The binder covered a largely helical surface of the TY-Chap C-terminal domain-containing protein from Gordonia, where aromatic and aliphatic side chains lay among charged ones, most of them acidic.

The target sequence was: MEYRNQLESLMTLTAEQVDQACAGERINALVTLCYDEYLELRELAEEERANDADDRYAFYLQEASAWRDTARLLREIQAGGAATERAARSA

The starting binder, a nanobody, was: QVQLQESGGGLVQPGGSLRLSCAASGFSISNNNMSWVRQAPGEGREWVSVIVARGGNTYYVDSVKGRFTIARDNVKNTLYLLMDSLKSDDTAVYYCAKPRPGRFEEDAEYWGQGTQVTVSS

Computed backbone of the complex, before any changes:
Amino acid sequence: MEYRNQLESLMTLTAEQVDQACAGERINALVTLCYDEYLELRELAEEERANDADDRYAFYLQEASAWRDTARLLREIQAGGAATERAARSA
Amino acid sequence: QVQLQESGGGLVQPGGSLRLSCAASGFSISNNNMSWVRQAPGEGREWVSVIVARGGNTYYVDSVKGRFTIARDNVKNTLYLLMDSLKSDDTAVYYCAKPRPGRFEEDAEYWGQGTQVTVSS
């Protein structure tokens, strides 16, 4: 529940992708997607900087950071799930 | 059932002011980037401004900086464009747009019908 709200507030993943992430499904694929989007937006940002379009550059950087933050959150979900699995097996 | 409906356009003299409104339904504007795009007669569409959902930052095309202000009222689910010091070059149909995440107007999923702004003496 807490992770769902955080993922939704980043406004990057689709609702289906958020459902998958919260279920612990497809995390590696979703992280790859986030970095792919991040890199594409960084390329767009660099193109705008070359054209002296400062606001478009800043916008693309801000959107790229949202994808990087999403990847970080997905890794937290994954790490939390792994820790929970180890604890359950120890019992 | 996303719908966007612009209003507030009109005829104004150079140096005048207008406030455009965009009533949104079928989604929350607070959870989405929202943008204004304009199209002058015989020209392609030009991005004007965006307000980012996350954090509320605003960005503008250079030609309108300091003159236009994008704003939103999340309670009314309405996007605004406050236009001051209007010039003849600002004459265009203005569209409200809901872009895809991380994209500008060229990837917008939904557009309004547009509202005409004419700056002429």

Every structure and outcome described here was computed, and none was measured. Residues were numbered sequentially along each chain, not by an antibody convention. Each variant was made from the current lead, initially the starting binder, and compared with it.

N33Y was predicted to impair binding severely. In the lead, Asn33 of the binder's CDR1 formed a hydrogen bond with target Glu63, whereas the variant could not be placed reliably on the target. Tyrosine can also donate a hydrogen bond, but its ring was probably too large for the space that asparagine occupied.

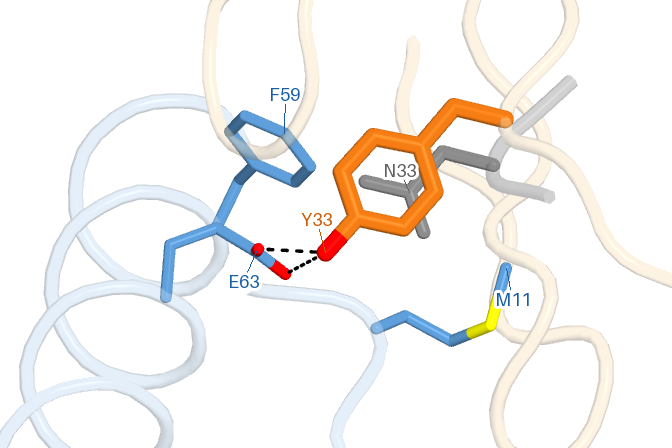
N33Y, with the old side chain in gray, the new one in orange, and target Met11, Phe59 and Glu63 in blue. Here and below, any dashes link polar atoms that lie close in one sampled model; the text goes by what most predictions agree on, which may be fewer bonds.

With Y59R, predicted binding was greatly reduced. Tyr59 of CDR2 had rested against target Asp55, Ala58 and Phe59 and formed a hydrogen bond with target Gln62. Arginine gave no dependable model of the complex, which suggested that a positive charge near an aspartate could not replace the broad face of the ring.

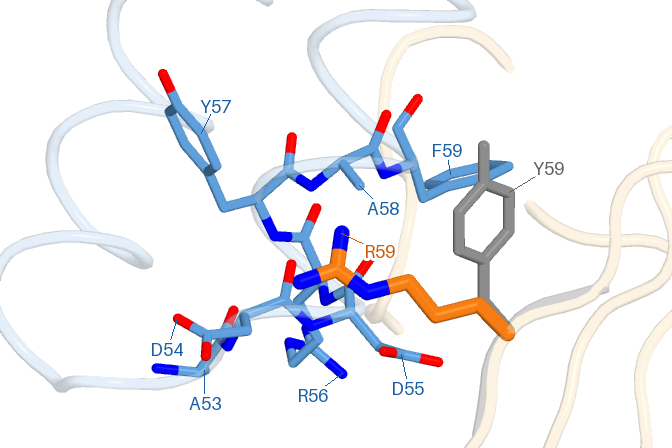
Y59R laid onto the earlier design's pose, beside target residues including Asp55, Ala58 and Phe59.

S30D left predicted binding essentially unchanged and was not kept. Serine and aspartate at this CDR1 position both only grazed target Met11. Elsewhere, binder Glu105 came against target Arg56, and binder Arg54 lost its salt bridge to target Asp69, with no evident net effect.

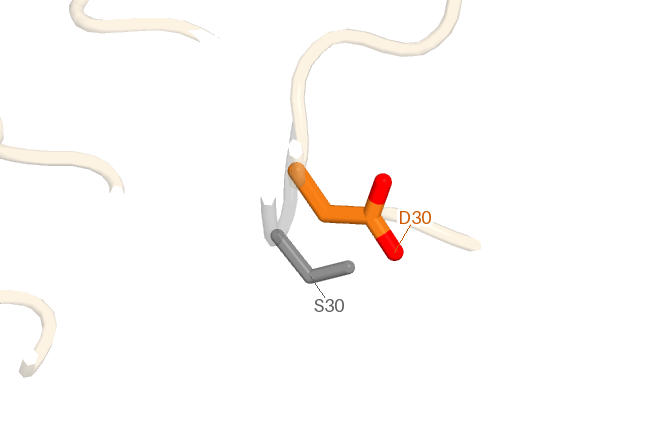
S30D, with no target residue close enough to be drawn.

F104D brought a large predicted loss. Phe104 of CDR3 had lain against target Arg56, Phe59 and Tyr60, and with aspartate no convincing binding mode emerged. A carboxylate is costly to remove from water and was presumably a poor partner for the two aromatic rings, even with an arginine nearby.

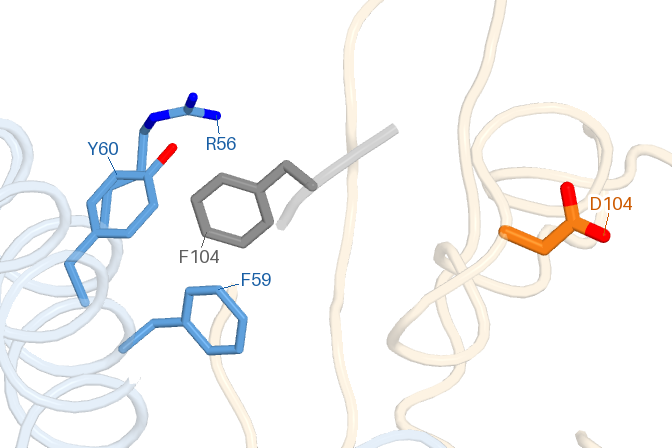
F104D superimposed on the earlier design's pose, with target Arg56, Phe59 and Tyr60.

F104G also made the modelled interaction much weaker, and the binder's placement was again uncertain. Glycine removed the side chain that had met target Arg56, Phe59 and Tyr60 without introducing a charge. The loss of nonpolar bulk therefore seemed harmful in itself, although added loop flexibility may have contributed.

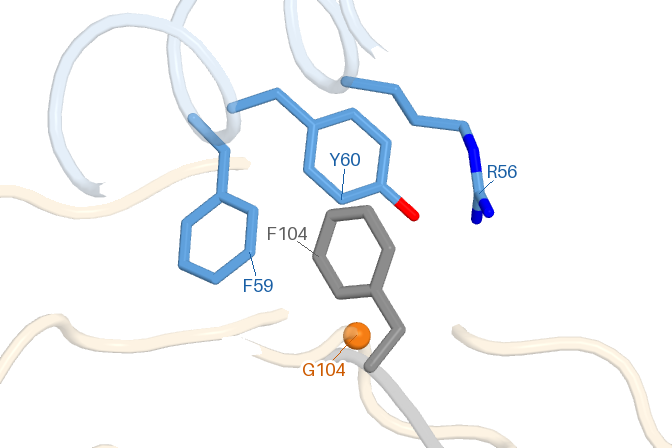
F104G laid onto the earlier design's pose, near target Arg56, Phe59 and Tyr60.

S30N made no appreciable difference to predicted binding, and the lead retained serine. Asparagine likewise only brushed target Met11. Together with the aspartate variant, this pointed to a peripheral position that tolerated small polar side chains.

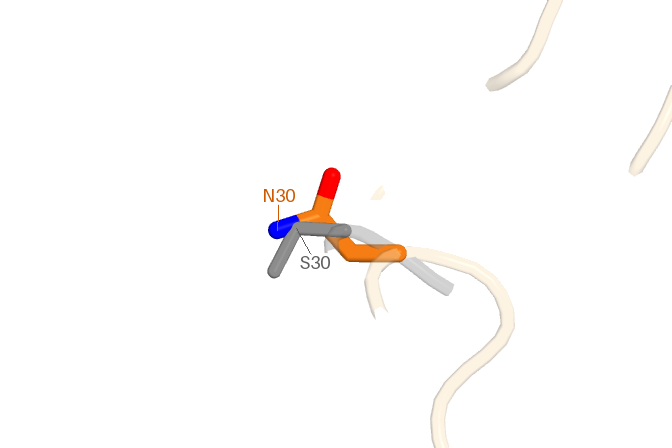
S30N, with no target residue near enough to appear.

F104L greatly improved predicted binding, and this variant became the current lead. Leucine touched the same target residues as phenylalanine had, Arg56, Phe59 and Tyr60, so the contacts alone did not explain the gain. One possibility was that a smaller, more adaptable hydrocarbon side chain fitted the site better than a rigid ring while preserving the nonpolar surface that aspartate and glycine lacked.

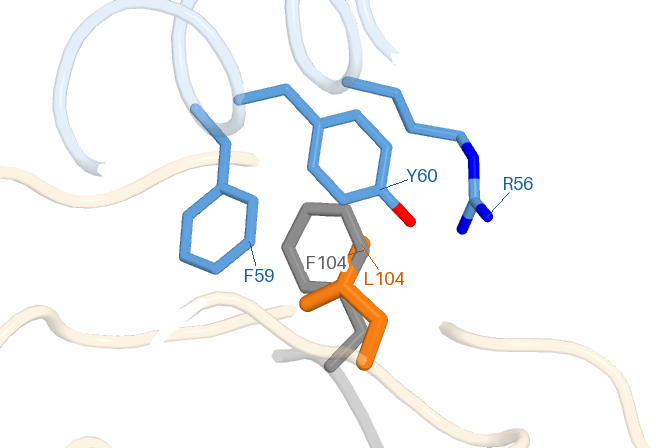
F104L among target Arg56, Phe59 and Tyr60.

N33F was predicted to destabilize the complex markedly. Phenylalanine pressed against target Phe59 and Glu63 but could not reproduce asparagine's hydrogen bond to the glutamate. The backbone hydrogen bonds from binder Arg54 to target Gln62 and from binder Gly102 to target Glu63 disappeared too. The bulky ring appeared to disturb a polar network worth more than the packing it added.

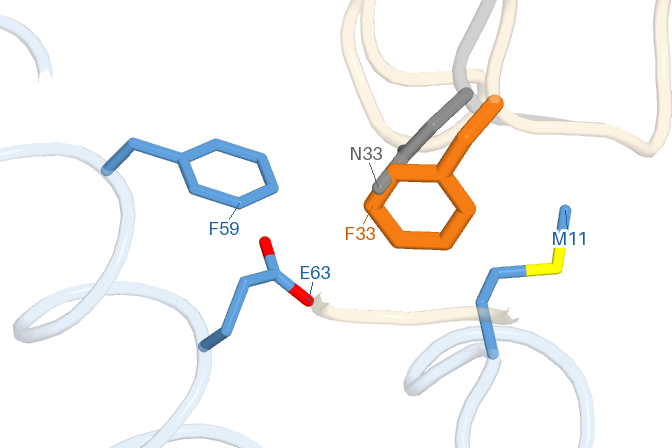
N33F beside target Met11, Phe59 and Glu63.

V50W sharply reduced predicted binding. Val50 of CDR2 had sat against target Phe59, while tryptophan only skimmed target Arg56. Binder Trp47 lost its packing with target Arg56, as did binder Tyr59 with target Ala58. Binder Arg54 exchanged its packing against target Leu10 for hydrogen bonds to the backbone of Leu10 and Met11 and a salt bridge to Glu63. The indole was probably too large to let the two surfaces meet as before.

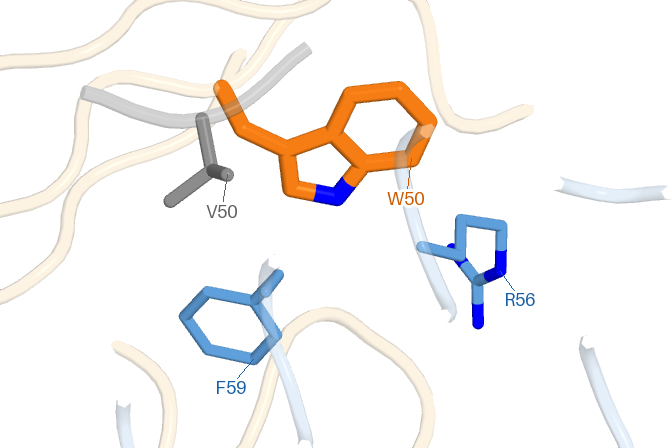
V50W with target Arg56 and Phe59.

After Y59K, the modelled interaction was far weaker. Lysine made no persistent contact where tyrosine had engaged target Asp55, Ala58, Phe59 and Gln62. Hydrogen bonds were also lost from binder Asn57 and the Arg54 backbone to target Gln62, and from the backbone of binder Tyr60 to target Asp55. A new salt bridge between binder Arg54 and target Glu63 did not compensate. As with arginine, a flexible cation seemed unable to stand in for the ring.

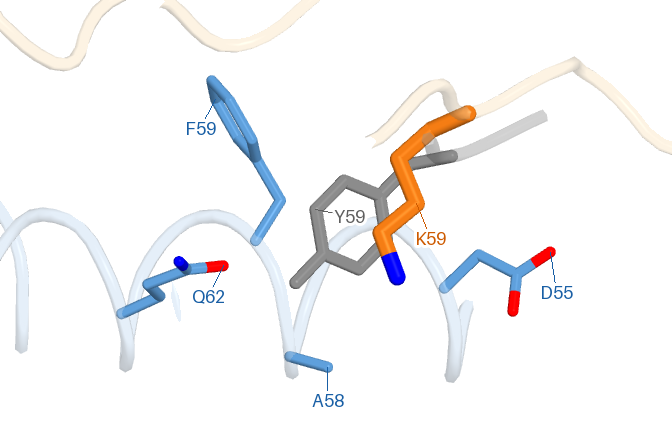
Y59K facing target Asp55, Ala58, Phe59 and Gln62.

N31D was about neutral for predicted binding and was not carried forward. Both side chains at this CDR1 position made only glancing contact with target Met11, so the added charge apparently had little to act on.

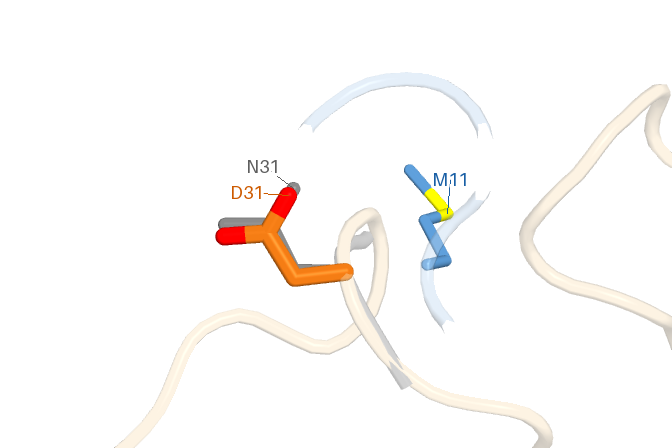
N31D near target Met11.

L104V was predicted to impair binding, and leucine stayed. Valine kept the contact with target Tyr60 but no longer packed against target Arg56 or Phe59, and binder Glu105 lost a salt bridge to that arginine. Nonpolar character alone thus seemed insufficient: valine, one carbon shorter and branched next to the backbone, probably lacked the reach to span the site.

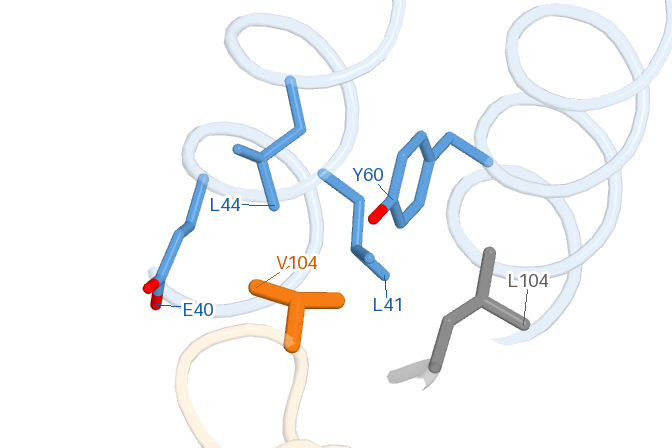
L104V, with the old binder laid onto the new pose, near target Glu40, Leu41, Leu44 and Tyr60.

Predicted binding was practically unchanged by N31M, so the lead kept asparagine. Methionine settled against target Met11, which asparagine had scarcely reached. An extra contact between two flexible side chains at the rim of the interface appeared to be worth little.

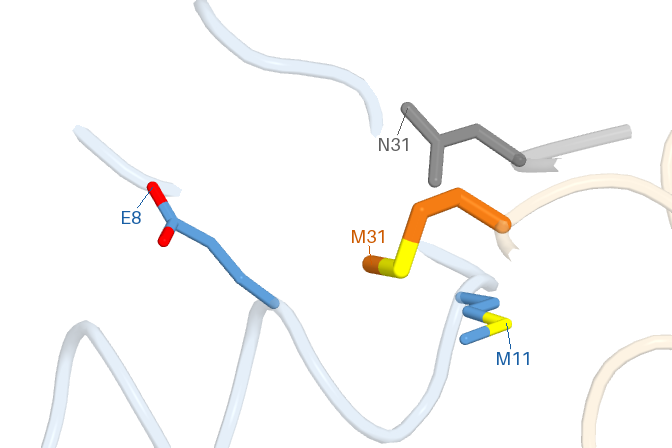
N31M alongside target Glu8 and Met11.

R54E caused a large predicted loss. In the starting binder, Arg54 of CDR2 had lain along target Leu10 and Ala66, formed a salt bridge with target Asp69 and bonded through its backbone to target Gln62. The glutamate variant yielded no trustworthy arrangement of the complex. A shorter, negatively charged side chain would be expected both to lose packing and to be repelled by this acidic surface.

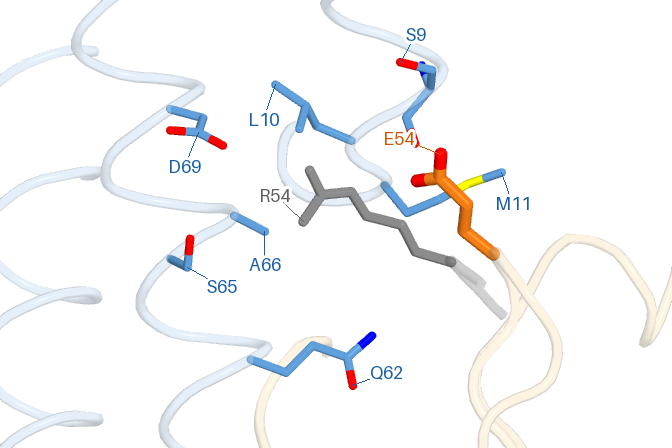
R54E with target residues including Leu10, Gln62, Ala66 and Asp69.

G55D was predicted to stabilize the complex and joined F104L in the current lead. Gly55 of CDR2 had no lasting contact with the target, and aspartate only lightly touched target Gln62. The larger changes were nearby. Binder Val52 gained packing against Gln62, and binder Arg54 formed hydrogen bonds with Gln62 and the backbone of target Leu10. Meanwhile, Gln62 lost its hydrogen bonds to binder Asn57, Tyr59 and the Arg54 backbone. The benefit may have come from a resettling of the loop, though these mixed changes did not establish a cause.

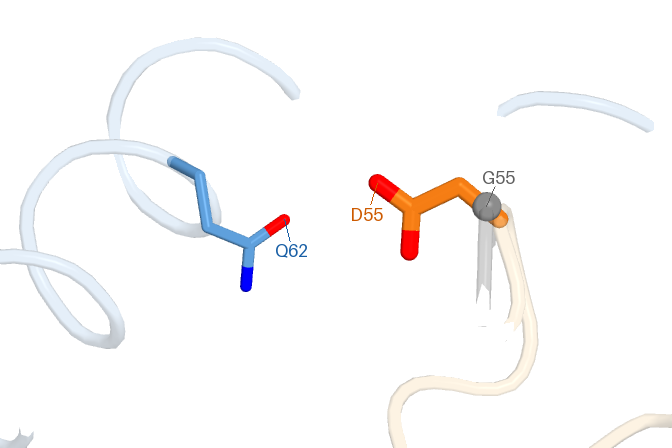
G55D next to target Gln62.

N33R weakened the modelled interaction greatly. In place of asparagine's hydrogen bond to target Glu63, arginine formed a salt bridge with it, packed against it and target Met11, and bonded to the Met11 backbone. However, the contacts that binder Val52 and Arg54 had gained with G55D were lost. Like tyrosine and phenylalanine, arginine was probably too large here, despite its complementary charge.

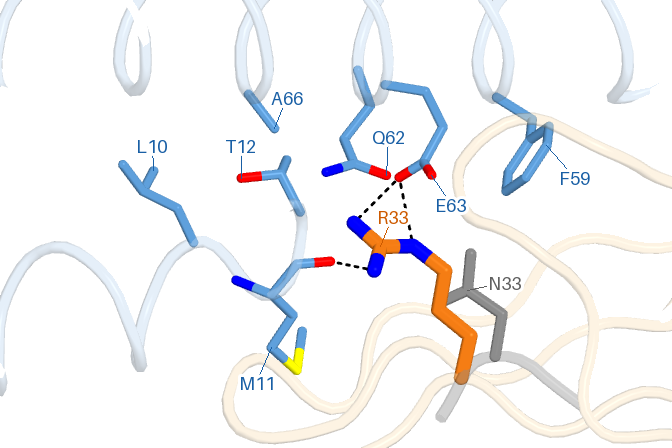
N33R among target residues including Leu10, Met11, Gln62 and Glu63.

P101S improved predicted binding and was taken into the lead. Pro101 of CDR3 had made marginal contact with target Glu63, and serine made similarly faint contacts with target Met11, Glu63 and Trp67. Binder Arg103 also gained packing against target Leu41. Releasing proline's backbone constraint may have let the loop lie more comfortably on the target.

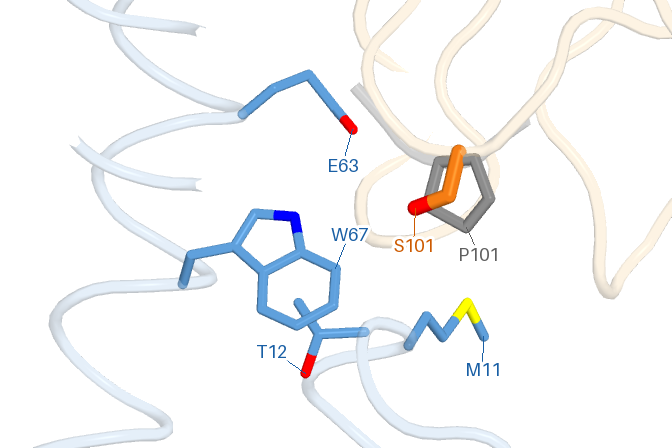
P101S with target Met11, Thr12, Glu63 and Trp67.

The best design overall carried G55D/P101S/F104L. Its predicted binding was greatly improved over that of the starting binder, and its interface was modelled with confidence.

Its sequence was: QVQLQESGGGLVQPGGSLRLSCAASGFSISNNNMSWVRQAPGEGREWVSVIVARDGNTYYVDSVKGRFTIARDNVKNTLYLLMDSLKSDDTAVYYCAKPRSGRLEEDAEYWGQGTQVTVSS

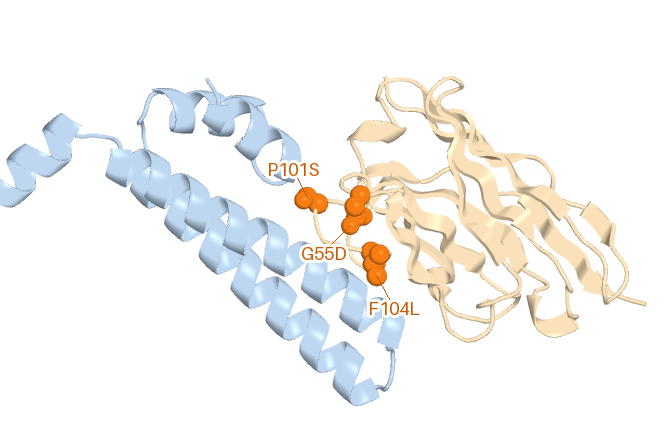
The whole final complex, with the target in pale blue, the binder in pale orange and the side chains of G55D/P101S/F104L as orange spheres.

Taken together, the predictions favored a closely fitted nonpolar core around target Arg56, Phe59 and Tyr60. Leucine served best among the side chains tried at binder position 104, alongside a compact valine at 50 and an aromatic tyrosine at 59, with Trp47 and Val52 completing the packing. Around this core they favored partners for the target's acids, notably a small hydrogen-bonding asparagine at binder position 33 and arginine at 54, both engaging target Glu63 in the final model. That model also held salt bridges from binder Arg103 to target Glu37 and Glu40, from binder Lys65 to target Asp55, and from binder Glu105 to target Arg56, although these positions were never varied.

Aspartate at binder position 55 and serine at 101 were preferred, probably for their effects on neighbouring residues, while positions 30 and 31 were indifferent to the substitutions tried. The predictions argued against bulky side chains at binder positions 33 and 50, flexible cations at 59, charge reversal at 54, and a short, acidic or absent side chain at 104.